Substitutions in a minibinder against a Chloroflexota immunoglobulin-like protein

The target is a bacterial spore germination immunoglobulin-like domain-containing protein from Chloroflexota.

Target sequence, possibly a single domain: MPASALPTRLLLFCALWLGACSLAKPSPTPLPSPTPAIPQVQILFPAHNQQVIEGLVFDIDILARDAAQGIARIELHVDGELAQAIESEADALNEFRVTMNWFAKGIGWHKFEARAYRPNGEPSQAAIIALEVVPAP

Starting binder: SERARRQRERLLRIIREARERYPGDSEAAEEVYEELIEAVRAIGDDEDAFEELAMEFYDFLKDFIPDPEERFRYLQRLAAQ

Predicted structure:
């Protein structure tokens, strides 16, 4: 469940500071500040359809953003199983970038899914790439 | 296994020599990679040893190519050979 919405008091503050001139406060009801519907996540590298060499450990670089509550945790799943998770060390961060690693094992294609989570557990959609593990030359 | 332990020790010696002879030289990483491949071939089907050797190379590579994006591009060049 999401954390409490921001109080409406901030909107009233803004209206007071704007209202000196010929405009009375506009009639519109205060709208709650829109929280982006869900956090956003992307895999910065590798790119979809890239190859990696069997037997190497390589990096997977992930960026997550959420202006409302921030990001508390990023998870990487490979072929449907949790491979690594990293939590922010401090308060949730509006922008959280992590570098994970993976040992390239299993010739063929593997599905990598990254998800980011708010402190209340609300998830992003998955960022998904496929990588092909190939034999060393 | 004893073979895997010997290969790990050999790789570590090669890494130390690379750092001493080529401090800060990223071309040394290609030499270490070639030795890693030889080591992996020598140990055969010992998956735990395989991953352990791969982690040693990864730790070494981080010292010579500290930027993760540059490091990934380097690994891509190896894959293209």

All structures and outcomes here come from computation, and no affinity is measured.

1. Problem: In binder helix 4, Pro68 packs against target Phe45, while Gln76 grazes target Gln50 and Gln51. What is p.Pro68His + p.Gln76Tyr likely to do to binding?

Solution: Likely diminish it, so the starting design remains the baseline. His68 keeps Phe45, reaches target Asp59 and hydrogen-bonds to target Asp61, but Tyr76 finds no steady partner. Neighbouring packing also rearranges. The added hydrogen bond does not ensure a gain, and neither substitution can be blamed separately.

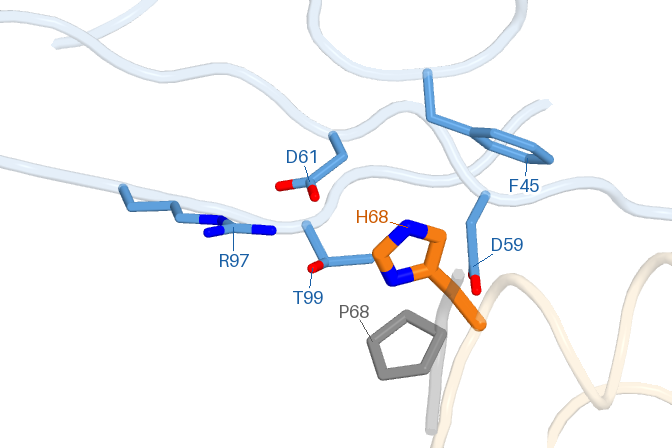
p.Pro68His near target Phe45, Asp59 and Asp61, with the old side chain gray, the new one orange and target residues blue. These views use one predicted model apiece and draw its polar contacts as dashes; the description keeps to bonds found in a majority of the models.

2. Problem: Binder Phe50, in helix 3, rests on target Glu54, Gly55 and Phe103, and terminal Gln81 brushes target Pro137. What does p.Phe50Leu + p.Gln81Leu do to predicted affinity?

Solution: It raises it, and both substitutions enter the baseline. Leu50 only skims Phe103, Leu81 has no lasting contact, and binder Pro68 gains target Asp59. These contacts do not readily explain the improvement.

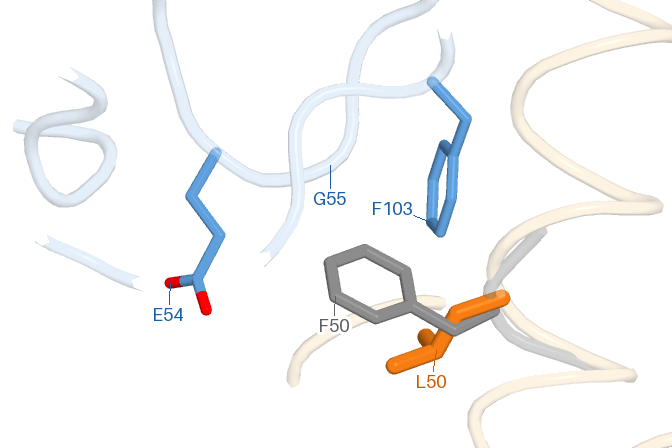
p.Phe50Leu beside target Glu54, Gly55 and Phe103.

3. Problem: Binder Pro68 now touches target Phe45, Asp59 and Thr99. Is p.Pro68Met predicted to outperform the baseline in binding?

Solution: No, it performs on par, and Pro68 stays. The flexible methionine trades Thr99 for target Asp61. Target Leu56 gains binder Leu75 but loses binder Tyr33 and Ala54, so the changes may cancel.

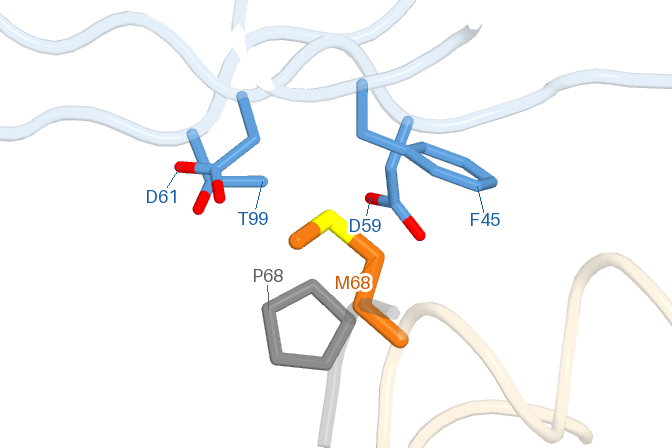
p.Pro68Met with target Phe45, Asp59, Asp61 and Thr99.

4. Problem: Binder Val40, in helix 2, has no steady target contact. Binder Tyr58, in helix 3, packs against target Val57, Asp59 and Asn101 and hydrogen-bonds to Asp59. With p.Val40Leu + p.Tyr58Asn, is modelled binding tightened or loosened?

Solution: Loosened, by the look of it, and the baseline stands. Leu40 just reaches target Gly55. Asn58 keeps the hydrogen bond but packs only on Val57. Losing the ring's broad coverage of the target strands is a plausible cause, though Leu40 may contribute.

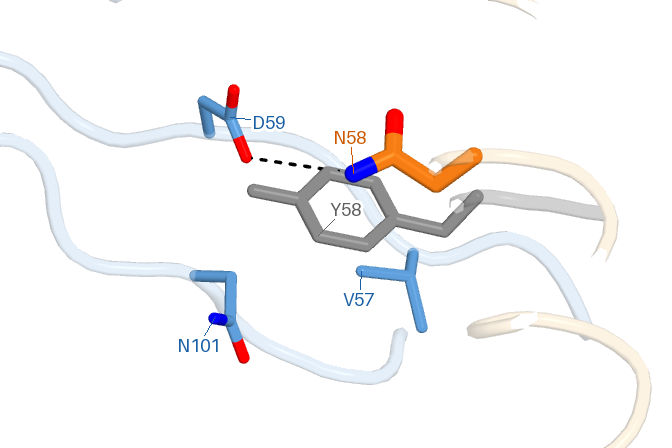
p.Tyr58Asn facing target Val57, Asp59 and Asn101.

5. Problem: Binder Glu51, in helix 3, lies against target Phe103, and binder Leu75, in helix 4, against target Phe58. With p.Glu51Phe + p.Leu75Phe, would the predicted complex be more or less stable?

Solution: Much less stable, and both are discarded. The binder cannot be placed with confidence, leaving no new contacts to read. Either ring might crowd the interface, or the lost charge might matter.

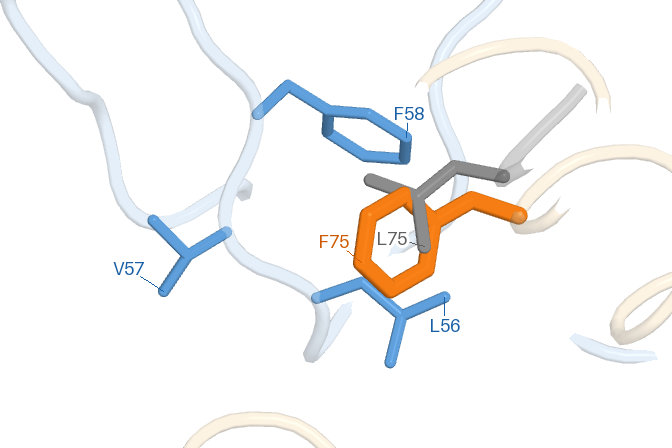
p.Leu75Phe near target Leu56, Val57 and Phe58.

6. Problem: Binder Met55, in helix 3, packs on target Val57, and binder Pro68 on target Phe45, Asp59 and Thr99. What is p.Met55Phe + p.Pro68Met likely to do to binding?

Solution: Likely nothing, so the baseline holds. Phe55 adds target Asn101, while Met68 touches only target Asp59 and Asp61. Since p.Pro68Met was neutral alone, the ring at 55 seems tolerated without clear benefit.

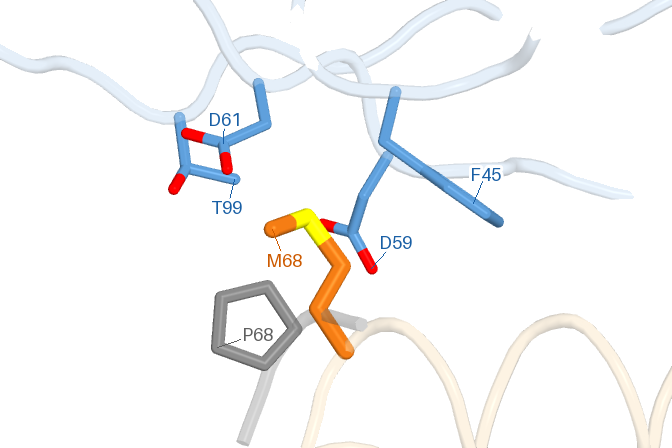
p.Pro68Met alongside target Phe45, Asp59, Asp61 and Thr99.

7. Problem: Binder Glu69, in helix 4, leans on target Phe45. What does p.Glu69Arg do to predicted affinity?

Solution: It leaves it about unchanged, and Glu69 stays. Arg69 packs on the same ring. Both side chains have a nonpolar stem, which may matter more here than the sign of the charge.

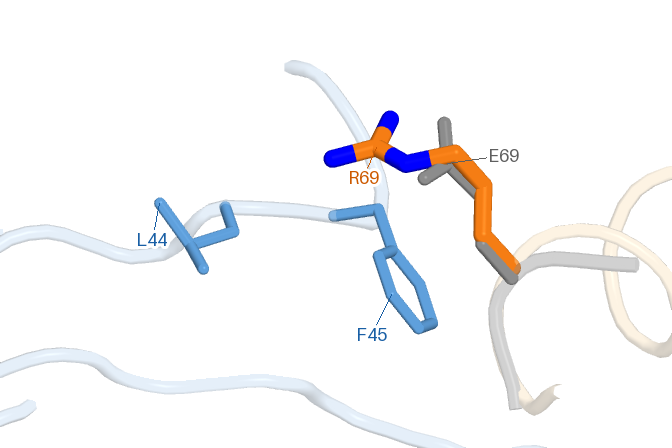
p.Glu69Arg next to target Leu44 and Phe45.

8. Problem: Binder Leu50 skims target Phe103, binder Met55 meets target Val57, and binder Glu69 meets target Phe45. Is p.Leu50Ile + p.Met55Phe + p.Glu69Arg predicted to bind better than the baseline?

Solution: Yes, and all three are carried forward. Ile50 packs more fully on Phe103, Phe55 and Arg69 keep their predecessors' partners, and binder Ile37 gains target Ala136. A better nonpolar fit at 50 is plausible, given the earlier neutral results with Phe55 and Arg69, but the combination may be what counts.

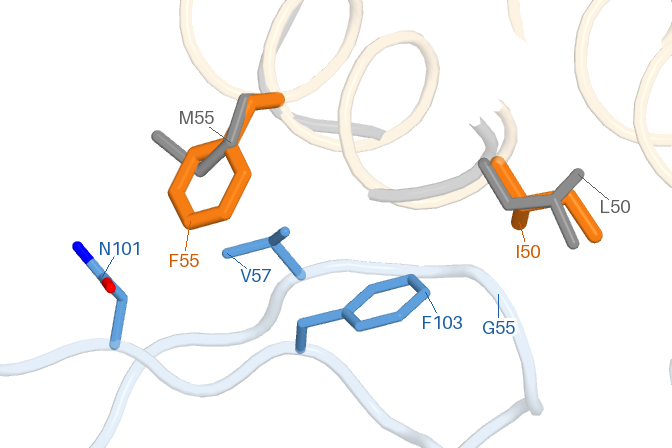
p.Met55Phe and p.Leu50Ile with target Gly55, Val57, Asn101 and Phe103.

9. Problem: In binder helix 2, Leu36 grazes target Leu56 and Arg41 hydrogen-bonds to the backbone of target Pro137. Binder Pro68 contacts target Phe45, Asp59 and Thr99. Does p.Leu36Phe + p.Arg41Pro + p.Pro68Ile tighten or loosen modelled binding?

Solution: It appears to loosen it, and none is kept. Phe36 packs on Leu56, but binder Tyr33 and Ala54 lose that residue. Ile68 exchanges Phe45 for target Asp61. Pro41 forfeits the hydrogen bond and, lacking a backbone NH, may distort its helix, which could explain why nearby binder Ile37 leaves target Ala136.

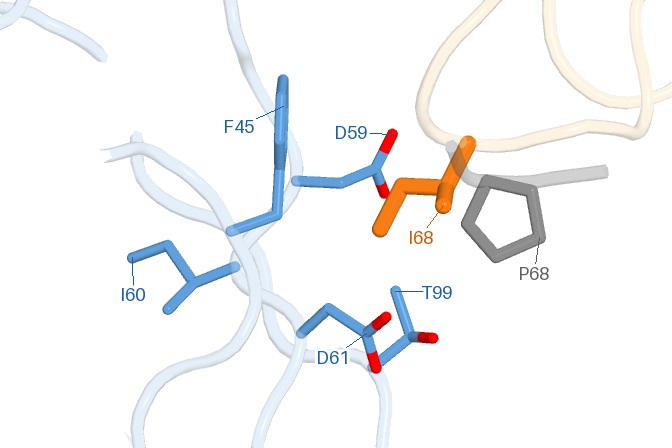
p.Pro68Ile among target Phe45, Asp59, Asp61 and Thr99.

10. Problem: Binder Phe55 and Leu75 pack on the adjacent target strand residues Val57 and Phe58, respectively. Would p.Phe55Ile + p.Leu75Met make the computed complex more or less stable?

Solution: Far less stable, with no reliable binding arrangement, so the baseline is retained. Both replacements are hydrophobic, suggesting that shape matters at one or both sites. Leu75 was also replaced in step 5, but again in company, so its importance remains an inference.

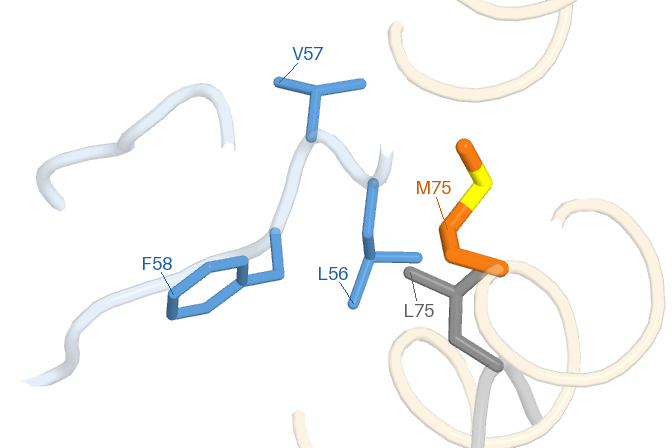
p.Leu75Met beside target Leu56, Val57 and Phe58.

11. Problem: Binder Phe55 still sits on target Val57. What is p.Phe55Met alone likely to do to binding?

Solution: Likely nothing, and Phe55 remains. Methionine keeps the Val57 contact, so either side chain seems able to cover it. The gain in step 8 therefore does not appear to need this ring.

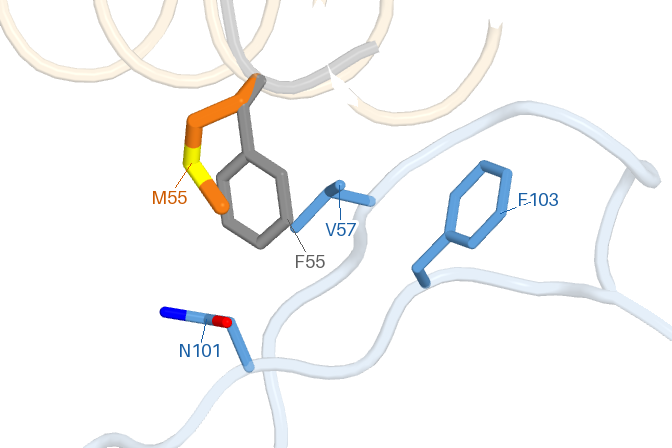
p.Phe55Met opposite target Val57, Asn101 and Phe103.

12. Problem: Binder Glu51 lies against target Phe103. What does p.Glu51Asn do to predicted affinity?

Solution: It lowers it sharply, and Glu51 is kept. This substitution alone leaves the binder without a credible placement. Glutamate probably offers both a stem that reaches the ring and a negative charge suited to nearby target Lys105. Neither asparagine nor the phenylalanine of step 5 supplies that combination.

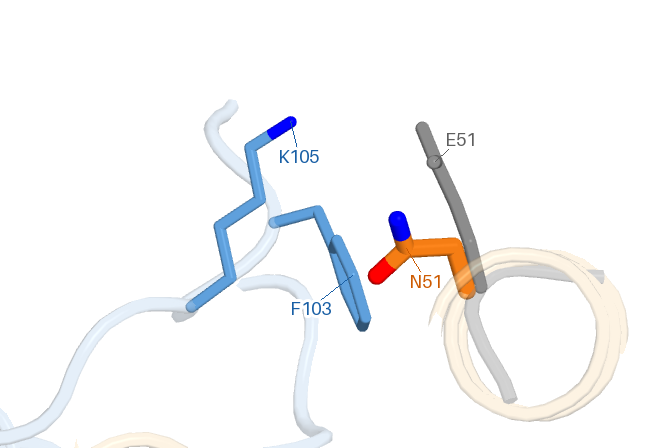
p.Glu51Asn laid onto the baseline's pose, near target Phe103 and Lys105.

13. Problem: Binder Phe60, in helix 3, makes no steady contact with the target. Is p.Phe60His expected to outperform the baseline in binding?

Solution: Yes, and it becomes the baseline. His60 has no steady target contact either, but the binder shifts. In its helix 1, Arg3 forms a salt bridge with target Glu54, and Gln7 packs against and hydrogen-bonds to the same residue. Binder Tyr33, Ile37 and Arg41 release target Leu56, Ala136 and Pro137, respectively. The effect seems indirect, perhaps arising because the smaller, more polar ring alters how the helices fit together.

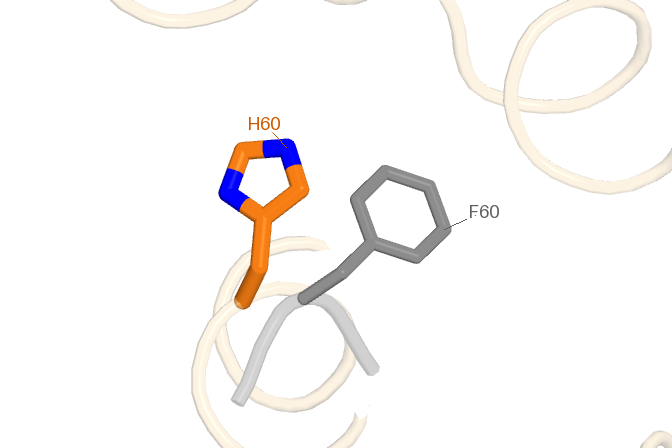
p.Phe60His, with no target residue close enough to be drawn.

14. Problem: In binder helix 1, Arg10 hydrogen-bonds to the backbone of target Glu54 and packs on target Ala136, while Ile14 brushes target Leu56. Binder Phe55 now spans target Val57, Asn101 and Phe103. With p.Arg10Lys + p.Ile14Val + p.Phe55Leu, is modelled binding tightened or loosened?

Solution: Greatly loosened, so the baseline is unchanged. Lys10 and Val14 have no steady contacts, Leu55 keeps only Val57, and binder Arg3 and Gln7 let go of Glu54. Each substitution looks conservative but reduces reach or bulk, and together they seem to undo helix 1's hold.

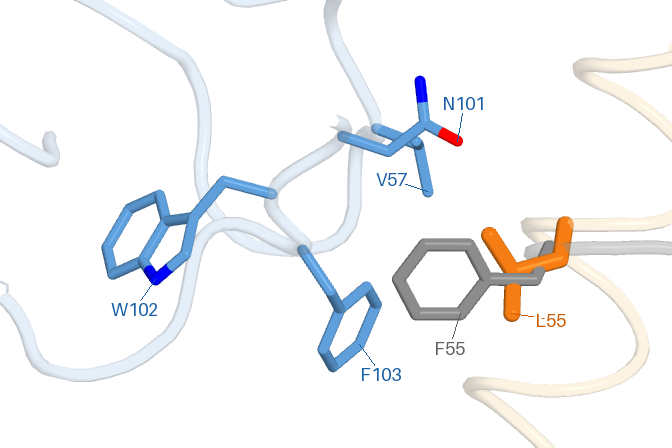
p.Phe55Leu with target Val57, Asn101, Trp102 and Phe103.

15. Problem: Binder Tyr58 covers target Val57, Phe58 and Asp59, hydrogen-bonding to the last through both backbone and side chain. Binder Ala80, in helix 4, touches target Pro137. Would p.Tyr58Leu + p.Ala80Gly make the predicted complex more or less stable?

Solution: Much less stable, and neither is adopted. Leu58 retains only Val57, and Gly80 loses Pro137. The binder shifts, recovering the helix 2 contacts lost in step 13 while Arg3 and Gln7 leave target Glu54. Leucine's side chain cannot hydrogen-bond and glycine can weaken a helix, so both may contribute.

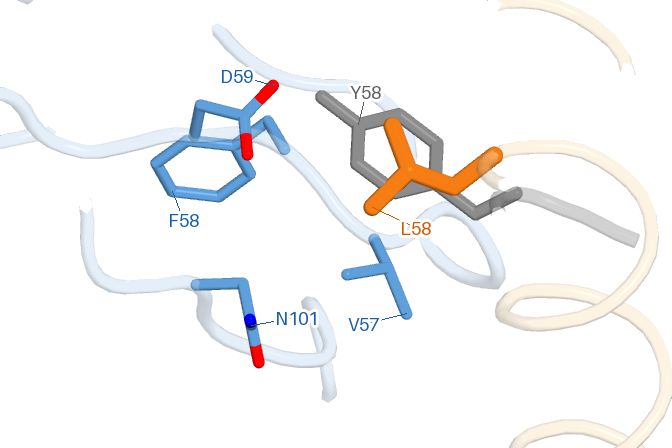
p.Tyr58Leu facing target Val57, Phe58, Asp59 and Asn101.

16. Problem: Binder Ile50 now has no steady target contact, nor does terminal Leu81. What is p.Ile50Phe + p.Leu81Gln likely to do to binding?

Solution: Likely nothing, and the baseline stays. Phe50 regains target Phe103 and Gln81 remains free, while binder Gln7 loses target Glu54 and binder Leu75 loses target Leu56. Restoring these starting residues costs little, suggesting that the benefit seen in step 2 depends on the surrounding design.

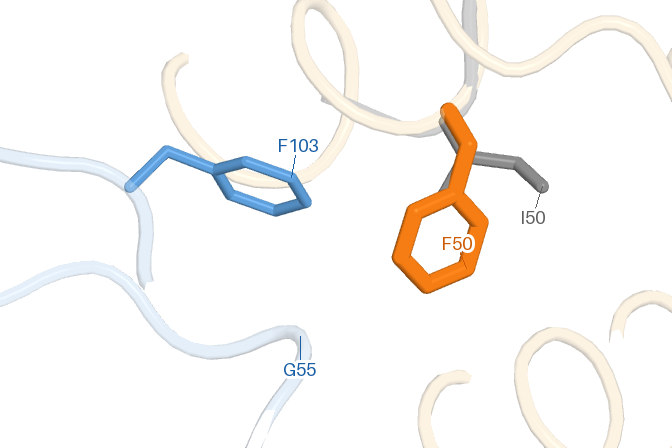
p.Ile50Phe near target Gly55 and Phe103.

The best design is that of step 13, carrying p.Phe50Ile + p.Met55Phe + p.Phe60His + p.Glu69Arg + p.Gln81Leu. It is predicted to bind far better than the starting design, with a confidently modelled interface.

Final binder: SERARRQRERLLRIIREARERYPGDSEAAEEVYEELIEAVRAIGDDEDAIEELAFEFYDHLKDFIPDPRERFRYLQRLAAL

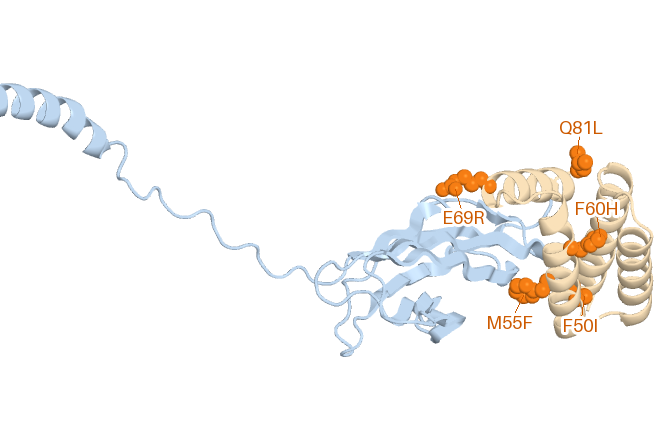
The final complex, with the target pale blue, the binder pale orange and side chains that differ from the start as orange spheres.

The predictions favor a binder that covers the target's exposed hydrophobic strand residues and pairs with the charges around them. In binder helix 3, the clearest preference is glutamate at 51, which packs on target Phe103 and forms a salt bridge with target Lys105. Tyrosine at 58 offers a broad ring and hydrogen bonds to target Asp59. Position 55 suits phenylalanine over target Val57, although methionine served equally well before the shift.

In binder helix 4, the favored design uses Arg71 for a salt bridge to target Asp59, Phe72 against target Phe45 and Phe58, and Leu75 and Ala79 against target Leu56. Binder Gln76 hydrogen-bonds to the backbone of target Gln51 and Ile53. In helix 1, the long polar Arg3, Gln7 and Arg10 gather around target Glu54, an arrangement that His60 appears to encourage from outside the interface. Binder positions 50, 68 and 69 allow some variation.

The predictions argue most directly against asparagine at binder position 51. They also caution against replacing Tyr58 or Leu75, putting isoleucine or leucine at 55, trimming helix 1's contact residues, or introducing proline or glycine into the helices, though that evidence comes only from combined substitutions.